The site on flagellar protein FliT from Geomicrobium posed a problem of mixed chemistry. Hydrophobic side chains lay along its helices among acidic, basic and amide groups, so a binder had to cover greasy surface without stranding the polar groups beside it. All structures and binding effects described here were computed from modelled interfaces, and none was measured.

Target sequence: MSNLNALHELTIKLYDHLTLPLPTNDDDRDQYIEKVDRYLERRELRLSSLHQVERNKKTMIVAKEIMDMNNKIDMKLQEVRSVIGRDLHRVRAQKQINDQYEGTTPSQQPMTSYYFDQKN

Starting minibinder, 83 residues: MSRSRRLRRRPGAAVLTLVLKAILDPDSEAAAELIREAIEQLEERIEELEESDDDDEEDEEEEEEVRASVEALKKVLDRLERQ

The predicted pose of the binder on its target:
């Protein structure tokens, strides 16, 4: 139970952080991204340390809240990656123009789902 | 104002959901089997990505994410099997 509650708390903190817009100032953006990475790392450690938990009304509610927030977190992370990718593309395109080469824009595919489509 | 900083690759979003379902399943053997099957599918995906001759940045990013997912799931599986 306590490890599940710790995961829940970290998920809330990560979600709340991601509701803030991605800063445009370089130093603020680095701090934003670093904090996202730290919350994700802490959450992954809790996840890998979870023991089986009794299934009851309380644990089901907490687990559902975590899963619902995690879906939203995933969407927000894809948005953050997209913004960073567009900024990198713009920088690469400007450098290629300055070097008198035409740039080729790399494609980014942030979502791939292929591993949990199973029934028990 | 632009930054080249990237978010680090982490286990896929669906890993968290799978683990939560597994730890809440009263049938610990069924939970472990679910995790094993997910690991097998992800390891097959890694083999597909390694067999690609392309130096595609997207394939490298996917491979890193899938490897992180496998690592996370193996830790969970090991814990479940010790019980």
């Amino acid at each position: 139970m306590s490890n599940l509650n710790a995961l829940h708390e970290l998920t809330i903190k990560l979600y709340d952080h991601l509701t803030l817009p991605l800063p445009t100032n370089d130093d603020d953006r680095d701090q934003y991204i670093e904090k996202v990475d730290r919350y994700l790392e802490r959450r992954e450690l809790r996840l890998s340390s979870l023991h089986q938990v009794e299934r009851n009304k309380k644990t089901m509610i907490v687990a559902k809240e975590i899963m619902d927030m995690n879906n939203k977190i995933d969407m927000k992370l894809q948005e953050v990656r997209s913004v960073i990718g567009r900024d990198l593309h713009r920088v690469r395109a400007q450098k290629q123009i300055n070097d008198q080469y035409e740039g080729t824009t790399p494609s980014q595919q942030p979502m791939t789902s292929y591993y949990f489509d199973q029934k028990n | 104002m632009s930054r080249s900083r990237r978010l680090r690759r982490r286990p896929g979003a669906a890993v968290l959901t799978l683990v939560l379902k597994a730890i809440l399943d009263p049938d610990s053997e069924a939970a472990a089997e679910l995790i094993r099957e997910a690991i097998e599918q992800l390891e097959e995906r890694i083999e597909e990505l390694e067999e690609s001759d392309d130096d595609d940045e997207e394939d490298e990013e996917e491979e890193e994410e899938v490897r992180a997912s496998v690592e996370a799931l193996k830790k969970v599986l090991d814990r479940l099997e010790r019980q």

In the starting model, the binder's arginine-rich N-terminal loop ran past target Ile33, Asp37, Glu44 and Arg81. Its first helix lay against target Leu47, Met67 and the loop around Val53, and its third helix touched target Ser48 to Gln52. A script chose the edits, always in the binder, and each variant was compared with the parent, the best design up to that point.

The L7I, R8K, L20I variant was predicted to improve binding. In the binder's loop, Ile7 kept the old leucine's contacts with target Val36, Val80 and Arg81 but lost Ile33. Lys8 preserved the backbone hydrogen bonds to target Asp37 and Arg81. In the first helix, Ile20 added target Leu7 and Ala63 to its existing partners Ile66 and Met67. The branched side chain may have fitted this hydrophobic patch better, though no edit was tested alone. All three were carried forward.

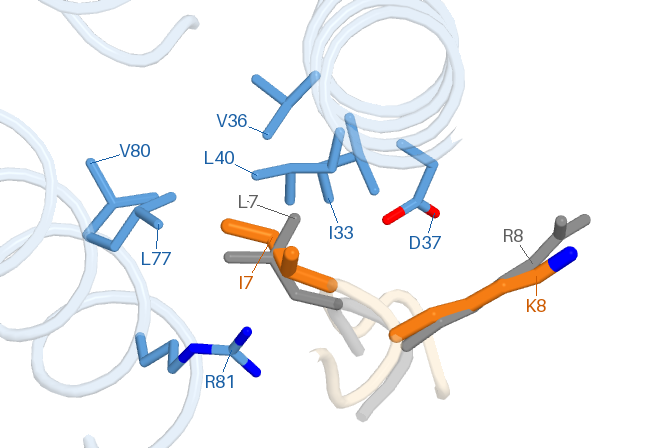
L7I and R8K near target Ile33, Val36, Asp37 and Arg81, with old side chains in gray, new ones in orange and target residues in blue. Throughout, dashed lines are the polar contacts of just the one model drawn; some don't hold up in repeat predictions, and the text doesn't count them.

Computed binding after I23M and V76A was better than the parent's. Flexible Met23, in the first helix, reached target Gln52 while keeping Leu50, His51 and a backbone hydrogen bond to Val53. Binder Val76 had only grazed the target, and alanine made no lasting contact. The smaller residue may have left room for binder Arg79, which gained a hydrogen bond to the backbone of target Leu47. This variant became the parent.

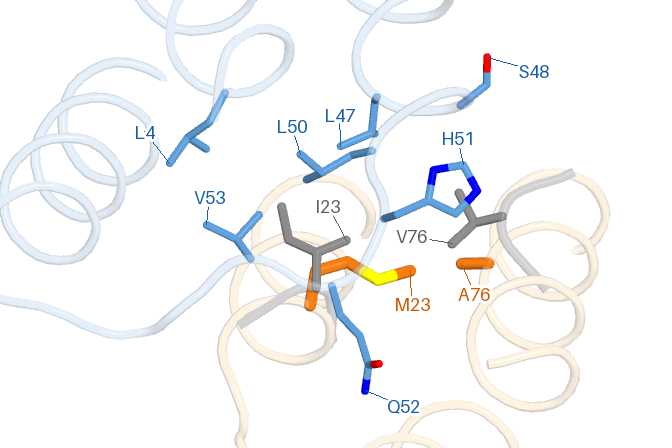
I23M and V76A with target Leu47, Ser48 and Leu50 to Val53.

According to the prediction, R3K, R5I and E57S made the binder no better or worse at holding the target. Ile5 still lay against target Ile33 but lost the arginine's contact with Asp30. Binder positions 3 and 57 gave up only glancing contacts, so little had been at stake there. The parent stayed.

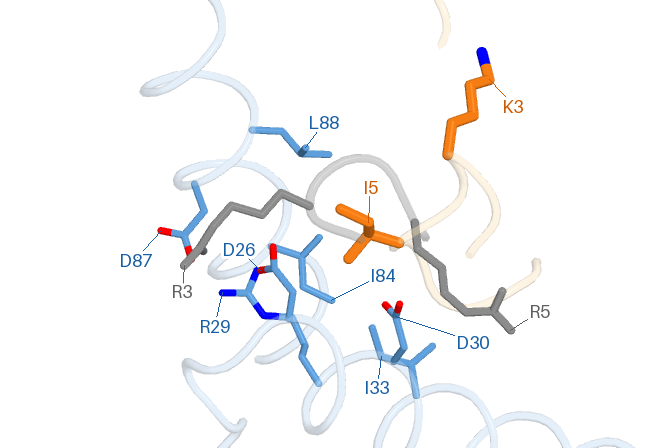
R5I and R3K near target Asp26, Asp30 and Ile33.

With R3S, M23G and R79K, the binder was expected to bind far less avidly. Gly23 lost the methionine's packing on target Leu50 to Gln52 and the backbone bond to Val53. Lys79 lost the arginine's hydrogen bonds to the target backbone, Ser3 made no stable contact, and the binder shifted. Glycine offers no side chain and tends to weaken helices, making it a plausible cause. The edits were dropped.

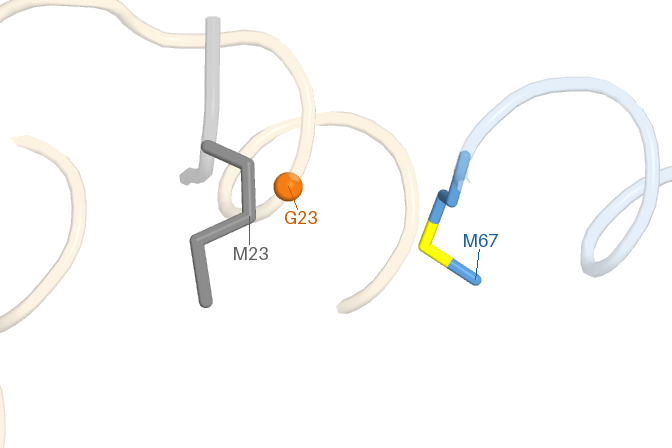
M23G near target Met67, with the parent superimposed on the variant's pose.

The model estimated that L16Y, L24K and L80F sharply diminished binding. The binder's original leucines had touched target Leu47 and Asn70 (position 16), Val53 (position 24) and Gln52 (position 80). The variant could not be placed reliably, so there were no new contacts to interpret. Aromatic bulk or a charge beside target Val53 may have been responsible, and none of the edits was kept.

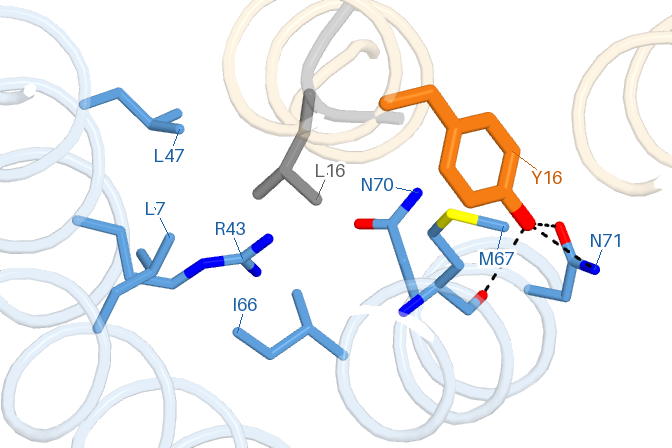
L16Y with target Leu7, Arg43, Leu47, Ile66 and Asn70.

The predicted effect of R5V, I7A and K8E was to reduce binding greatly. All three loop positions lost their hold and the pose moved. Alanine did not replace the packing of binder Ile7 on target Val36, Val80, Arg81 and Ile84. Glu8 lost the backbone bonds to target Asp37 and Arg81, perhaps because the aspartate repelled it. The parent was retained.

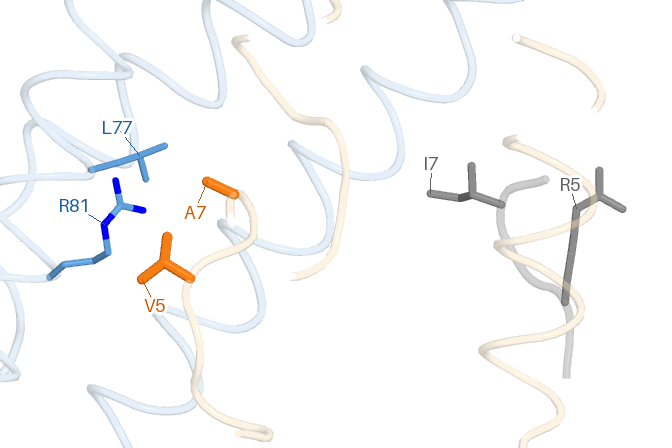
I7A and R5V near target Leu77 and Arg81, with the parent overlaid on the new pose.

Modelled binding after I7D, L16D and T17N was on a par with the parent's. Asp7 abandoned the target's hydrophobic patch, but the first helix gained polar contacts. Asp16 formed a salt bridge with target Arg43 while still touching Leu47. Asn17, whose amide can both donate and accept, hydrogen bonded to target Asn70, Asn71 and the Met67 backbone, where threonine had only packed on Met67. These gains may have offset the loss in the loop. The variant was not adopted.

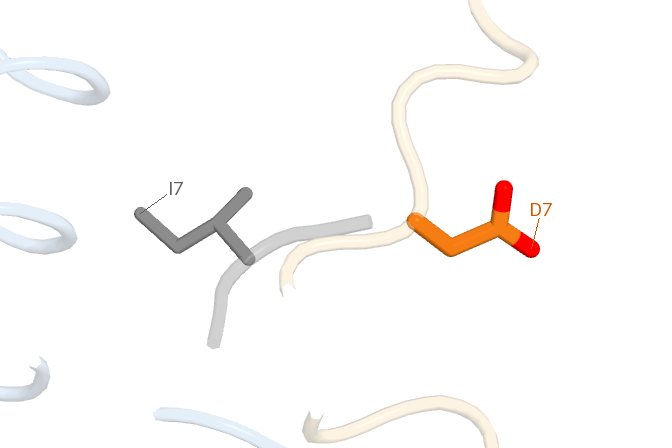
I7D, with the parent overlaid on the new pose and no target residue near enough to draw.

According to the prediction, S2R, P11E and L16A made the binder worse at holding the target. Arg2 traded a hydrogen bond to target Asp26 for a salt bridge. However, Glu11 put a negative charge beside target Glu44, where proline had packed, and Ala16 only brushed target Leu47 and Asn70. Repulsion and lost packing probably outweighed the new ion pair, and the parent stayed.

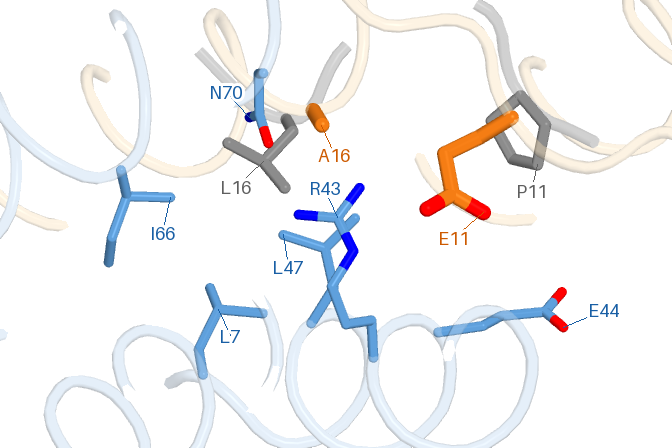
L16A and P11E near target Arg43, Glu44, Leu47 and Asn70.

With I7K, K21W and R79K, the binder was expected to bind much less avidly. Trp21 added target Met60 to the existing contact with Met67. Lys7 left the hydrophobic patch, which sits beside the like-charged target Arg81, and binder Lys8 lost its backbone bond to target Asp37. Lys79 kept only target His51. Loosening of the loop without enough compensation was one possible explanation, and the variant was discarded.

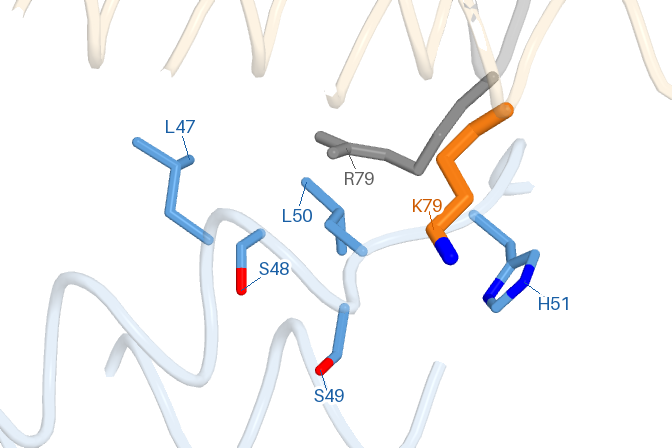
R79K beside target Leu47 to His51.

The model estimated that T17N, A72L and R79K boosted binding. Asn17 again bonded to target Asn70, Asn71 and the Met67 backbone, this time with binder Ile7 still in place. In the third helix, Leu72 reached target Leu47 and Ser48, which alanine had not. Lys79 again lost the arginine's hydrogen bonds, so that loss could evidently be absorbed and was unlikely to explain the earlier setbacks by itself. All three edits entered the parent.

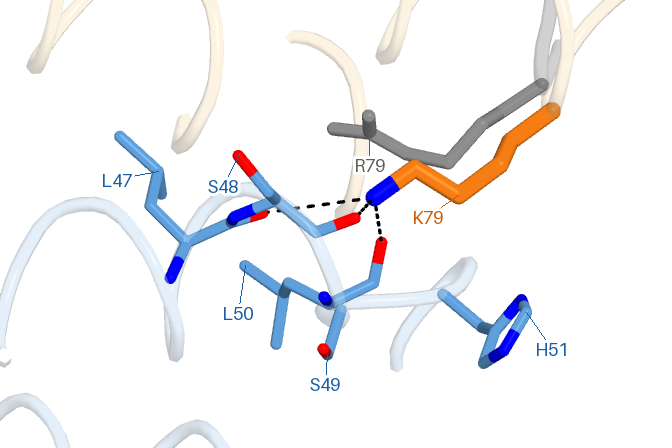
R79K with target Leu47, Ser48, Ser49, Leu50 and His51.

The M1R, R5H, L24F variant did essentially nothing to predicted binding. Phe24 spread beyond the leucine's partners, target Val53 and Met60, onto Leu4, Arg55, Thr59 and Ala63. Meanwhile binder Ile20 lost target Leu7, Ala63 and Ile66, so the ring may have gained surface at its neighbour's expense. His5 lost the salt bridge to target Asp37, and Arg1 made no steady contact. The parent was unchanged.

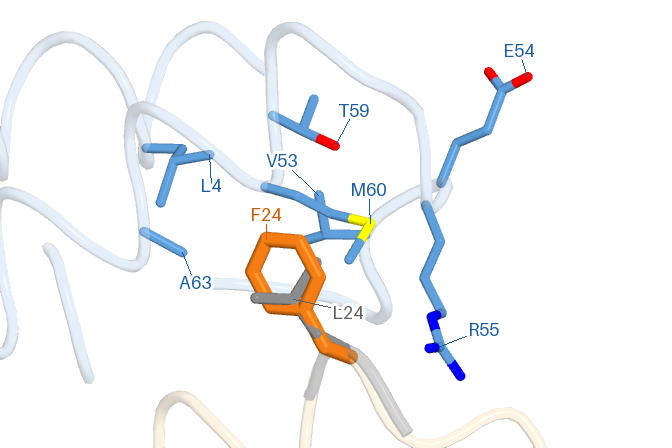
L24F among target Leu4, Val53, Arg55, Met60 and Ala63.

Computed binding after S4A, D25A and K75Q was far worse than the parent's. These binder positions had at most skimmed the target, before or after the edits, so their own contacts did not explain the result. The pose shifted, and binder Arg10 and Pro11 lost their packing on target Glu44. Asp25, just past the first helix, may have had a structural role. The edits were set aside.

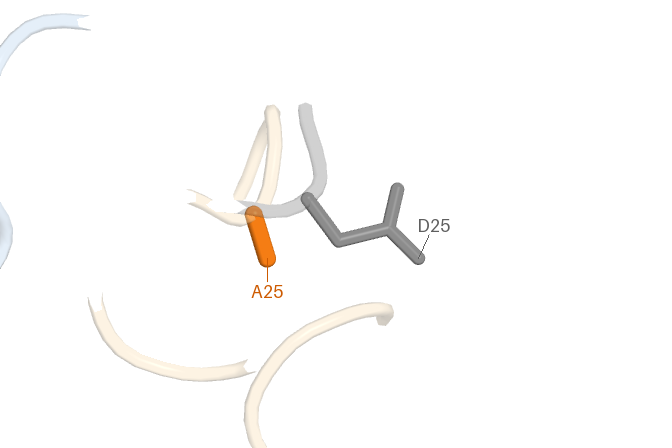
D25A, with no target residue close enough to be shown.

According to the prediction, M23I and E60L left the binder's hold on the target about the same. Ile23 kept target Leu50 and the backbone bond to Val53 but lost His51 and Gln52, suggesting that the methionine's extra reach was dispensable here. Binder position 60 stayed clear of the target. The parent remained.

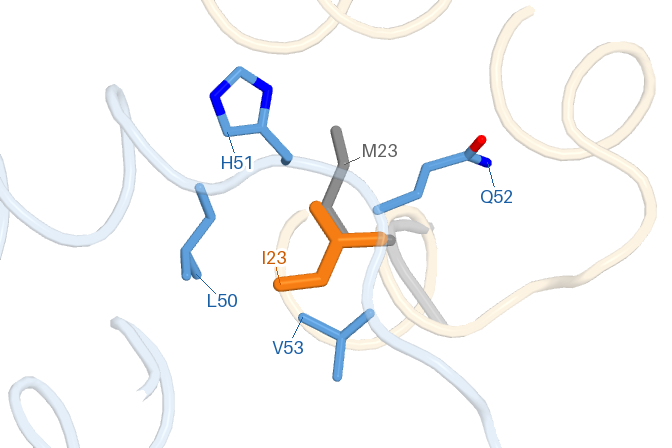
M23I beside target Leu50 to Val53.

With L24S, E57F and L72W, the binder was expected to bind far less avidly. Small, polar Ser24 kept target Met60 but lost Val53, and Phe57 gave up a salt bridge to target Arg92. Trp72 added target Glu44 to Leu47 and Ser48, while binder Pro11 lost its own contact with that glutamate, hinting at crowding. Any of these could have contributed, and none was kept.

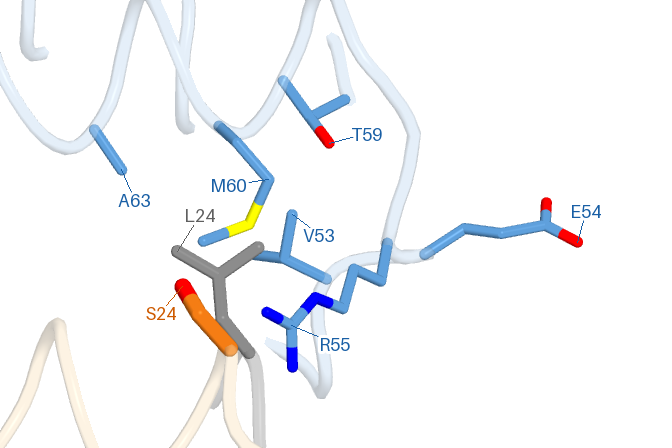
L24S near target Val53, Arg55 and Met60.

The model estimated that M23L and D55E did not appreciably change binding. Leu23 retained target Leu50, Gln52 and the backbone bond to Val53, losing only His51. Neither acid at binder position 55 engaged the target. Position 23 thus seemed to accept several sizeable hydrophobic residues, and the parent stayed.

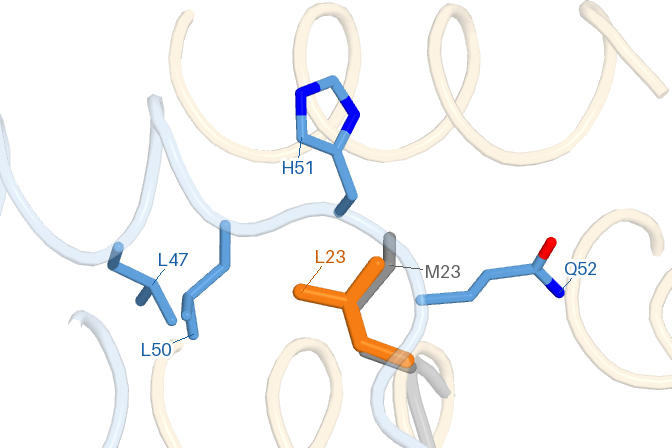
M23L with target Leu47, Leu50, His51 and Gln52.

The R3I, R10A, L16E variant had essentially no effect on predicted binding. Ala10 lost the arginine's salt bridge to target Glu44 and most of its contact with Leu40. Glu16, like the earlier aspartate, paired with target Arg43 while touching Leu47, and Ile3 found target Val91. One ion pair may simply have replaced another. The edits were not carried forward.

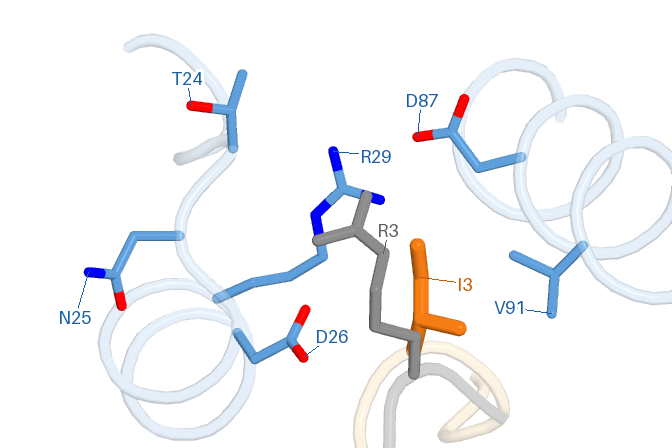
R3I near target Asp26, Asp87 and Val91.

Modelled binding after R5K and R9Y matched the parent's closely. Lys5 still lay against target Asp30, Ile33 and Glu34 but made no salt bridge to Asp37. Tyr9 kept the contact with target Arg81 and removed a positive charge from beside it. Either the changes cancelled or both were minor, and the parent was retained.

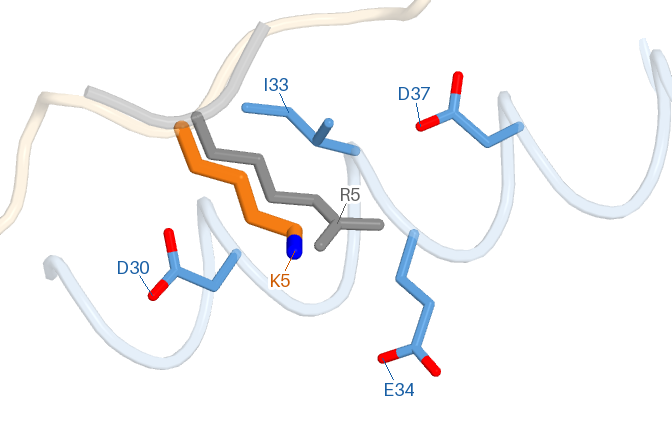
R5K with target Asp30, Ile33, Glu34 and Asp37.

According to the prediction, R9N, R10E and N17H weakened the binder's hold on the target. Glu10 exchanged the salt bridge to target Glu44 for one to Arg43, but lost Leu40 and came near the like-charged Asp74. His17 kept the bonds to target Met67 and Asn70 but not Asn71, and Asn9 scarcely reached target Arg81. Binder Ala13 also lost its backbone bond to target Asp74, suggesting that the start of the first helix had been disturbed. The variant was dropped.

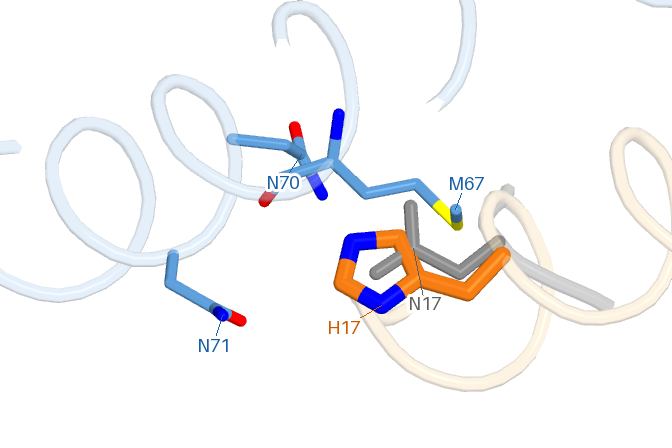
N17H with target Met67, Asn70 and Asn71.

With R5Y and E60I, the binder was expected to bind much as before. Tyr5 only grazed target Ile33 and Ile84, giving up the arginine's acidic partners, and Ile60 made no stable contact. The salt bridge from binder position 5 to target Asp37 therefore appeared to matter little. The parent stayed.

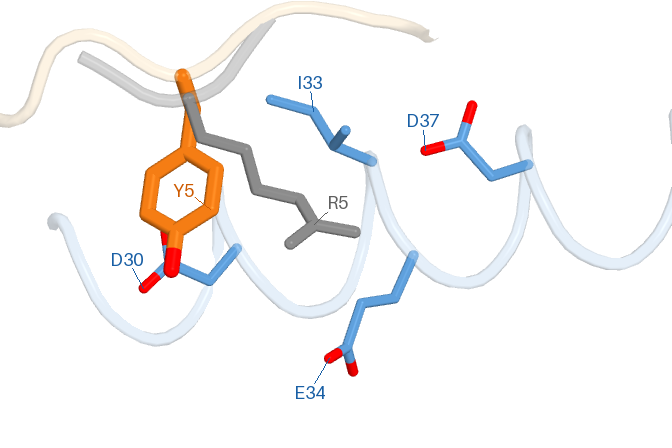
R5Y near target Asp30, Ile33, Glu34 and Asp37.

The best design overall carried L7I, R8K, T17N, L20I, I23M, A72L, V76A and R79K. It had a confidently modelled interface and was predicted to bind far better than the starting design.

Final sequence: MSRSRRIKRRPGAAVLNLVIKAMLDPDSEAAAELIREAIEQLEERIEELEESDDDDEEDEEEEEEVRASVELLKKALDKLERQ

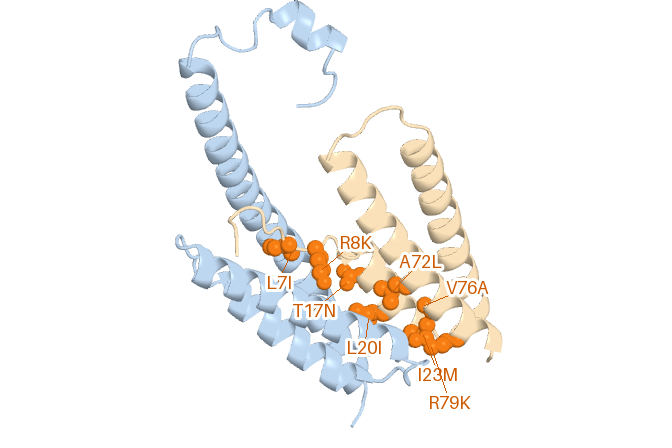
The final complex, with the target in pale blue, the binder in pale orange and side chains that differ from the start as orange spheres.

Because edits came in groups, the lessons for single positions remained inferences. The predictions favored hydrophobic binder side chains of moderate size: Ile7 against target Val36, Val80 and Ile84, Ile20 against Ile66 and Met67, Leu24 against Val53 and Met60, and Leu72 against Leu47. Binder position 23 accepted methionine, isoleucine or leucine, each preserving the backbone bond to target Val53. Among polar contacts, the predictions favored binder Asn17 facing target Asn70 and Asn71, and the backbone of binder Lys8 bonded to target Asp37 and Arg81. Binder position 16 took either leucine or an acid paired with target Arg43, while position 5 was permissive.

The predictions argued against glycine at binder position 23, lysine or serine at 24, alanine or tyrosine at 16, and glutamate at 8, 10 or 11, near the target's own acids. Small or charged residues at binder position 7 lost the hydrophobic patch, and predicted binding held up only when new polar contacts formed in the first helix. Extra aromatic surface brought no net predicted gain in any variant that carried it.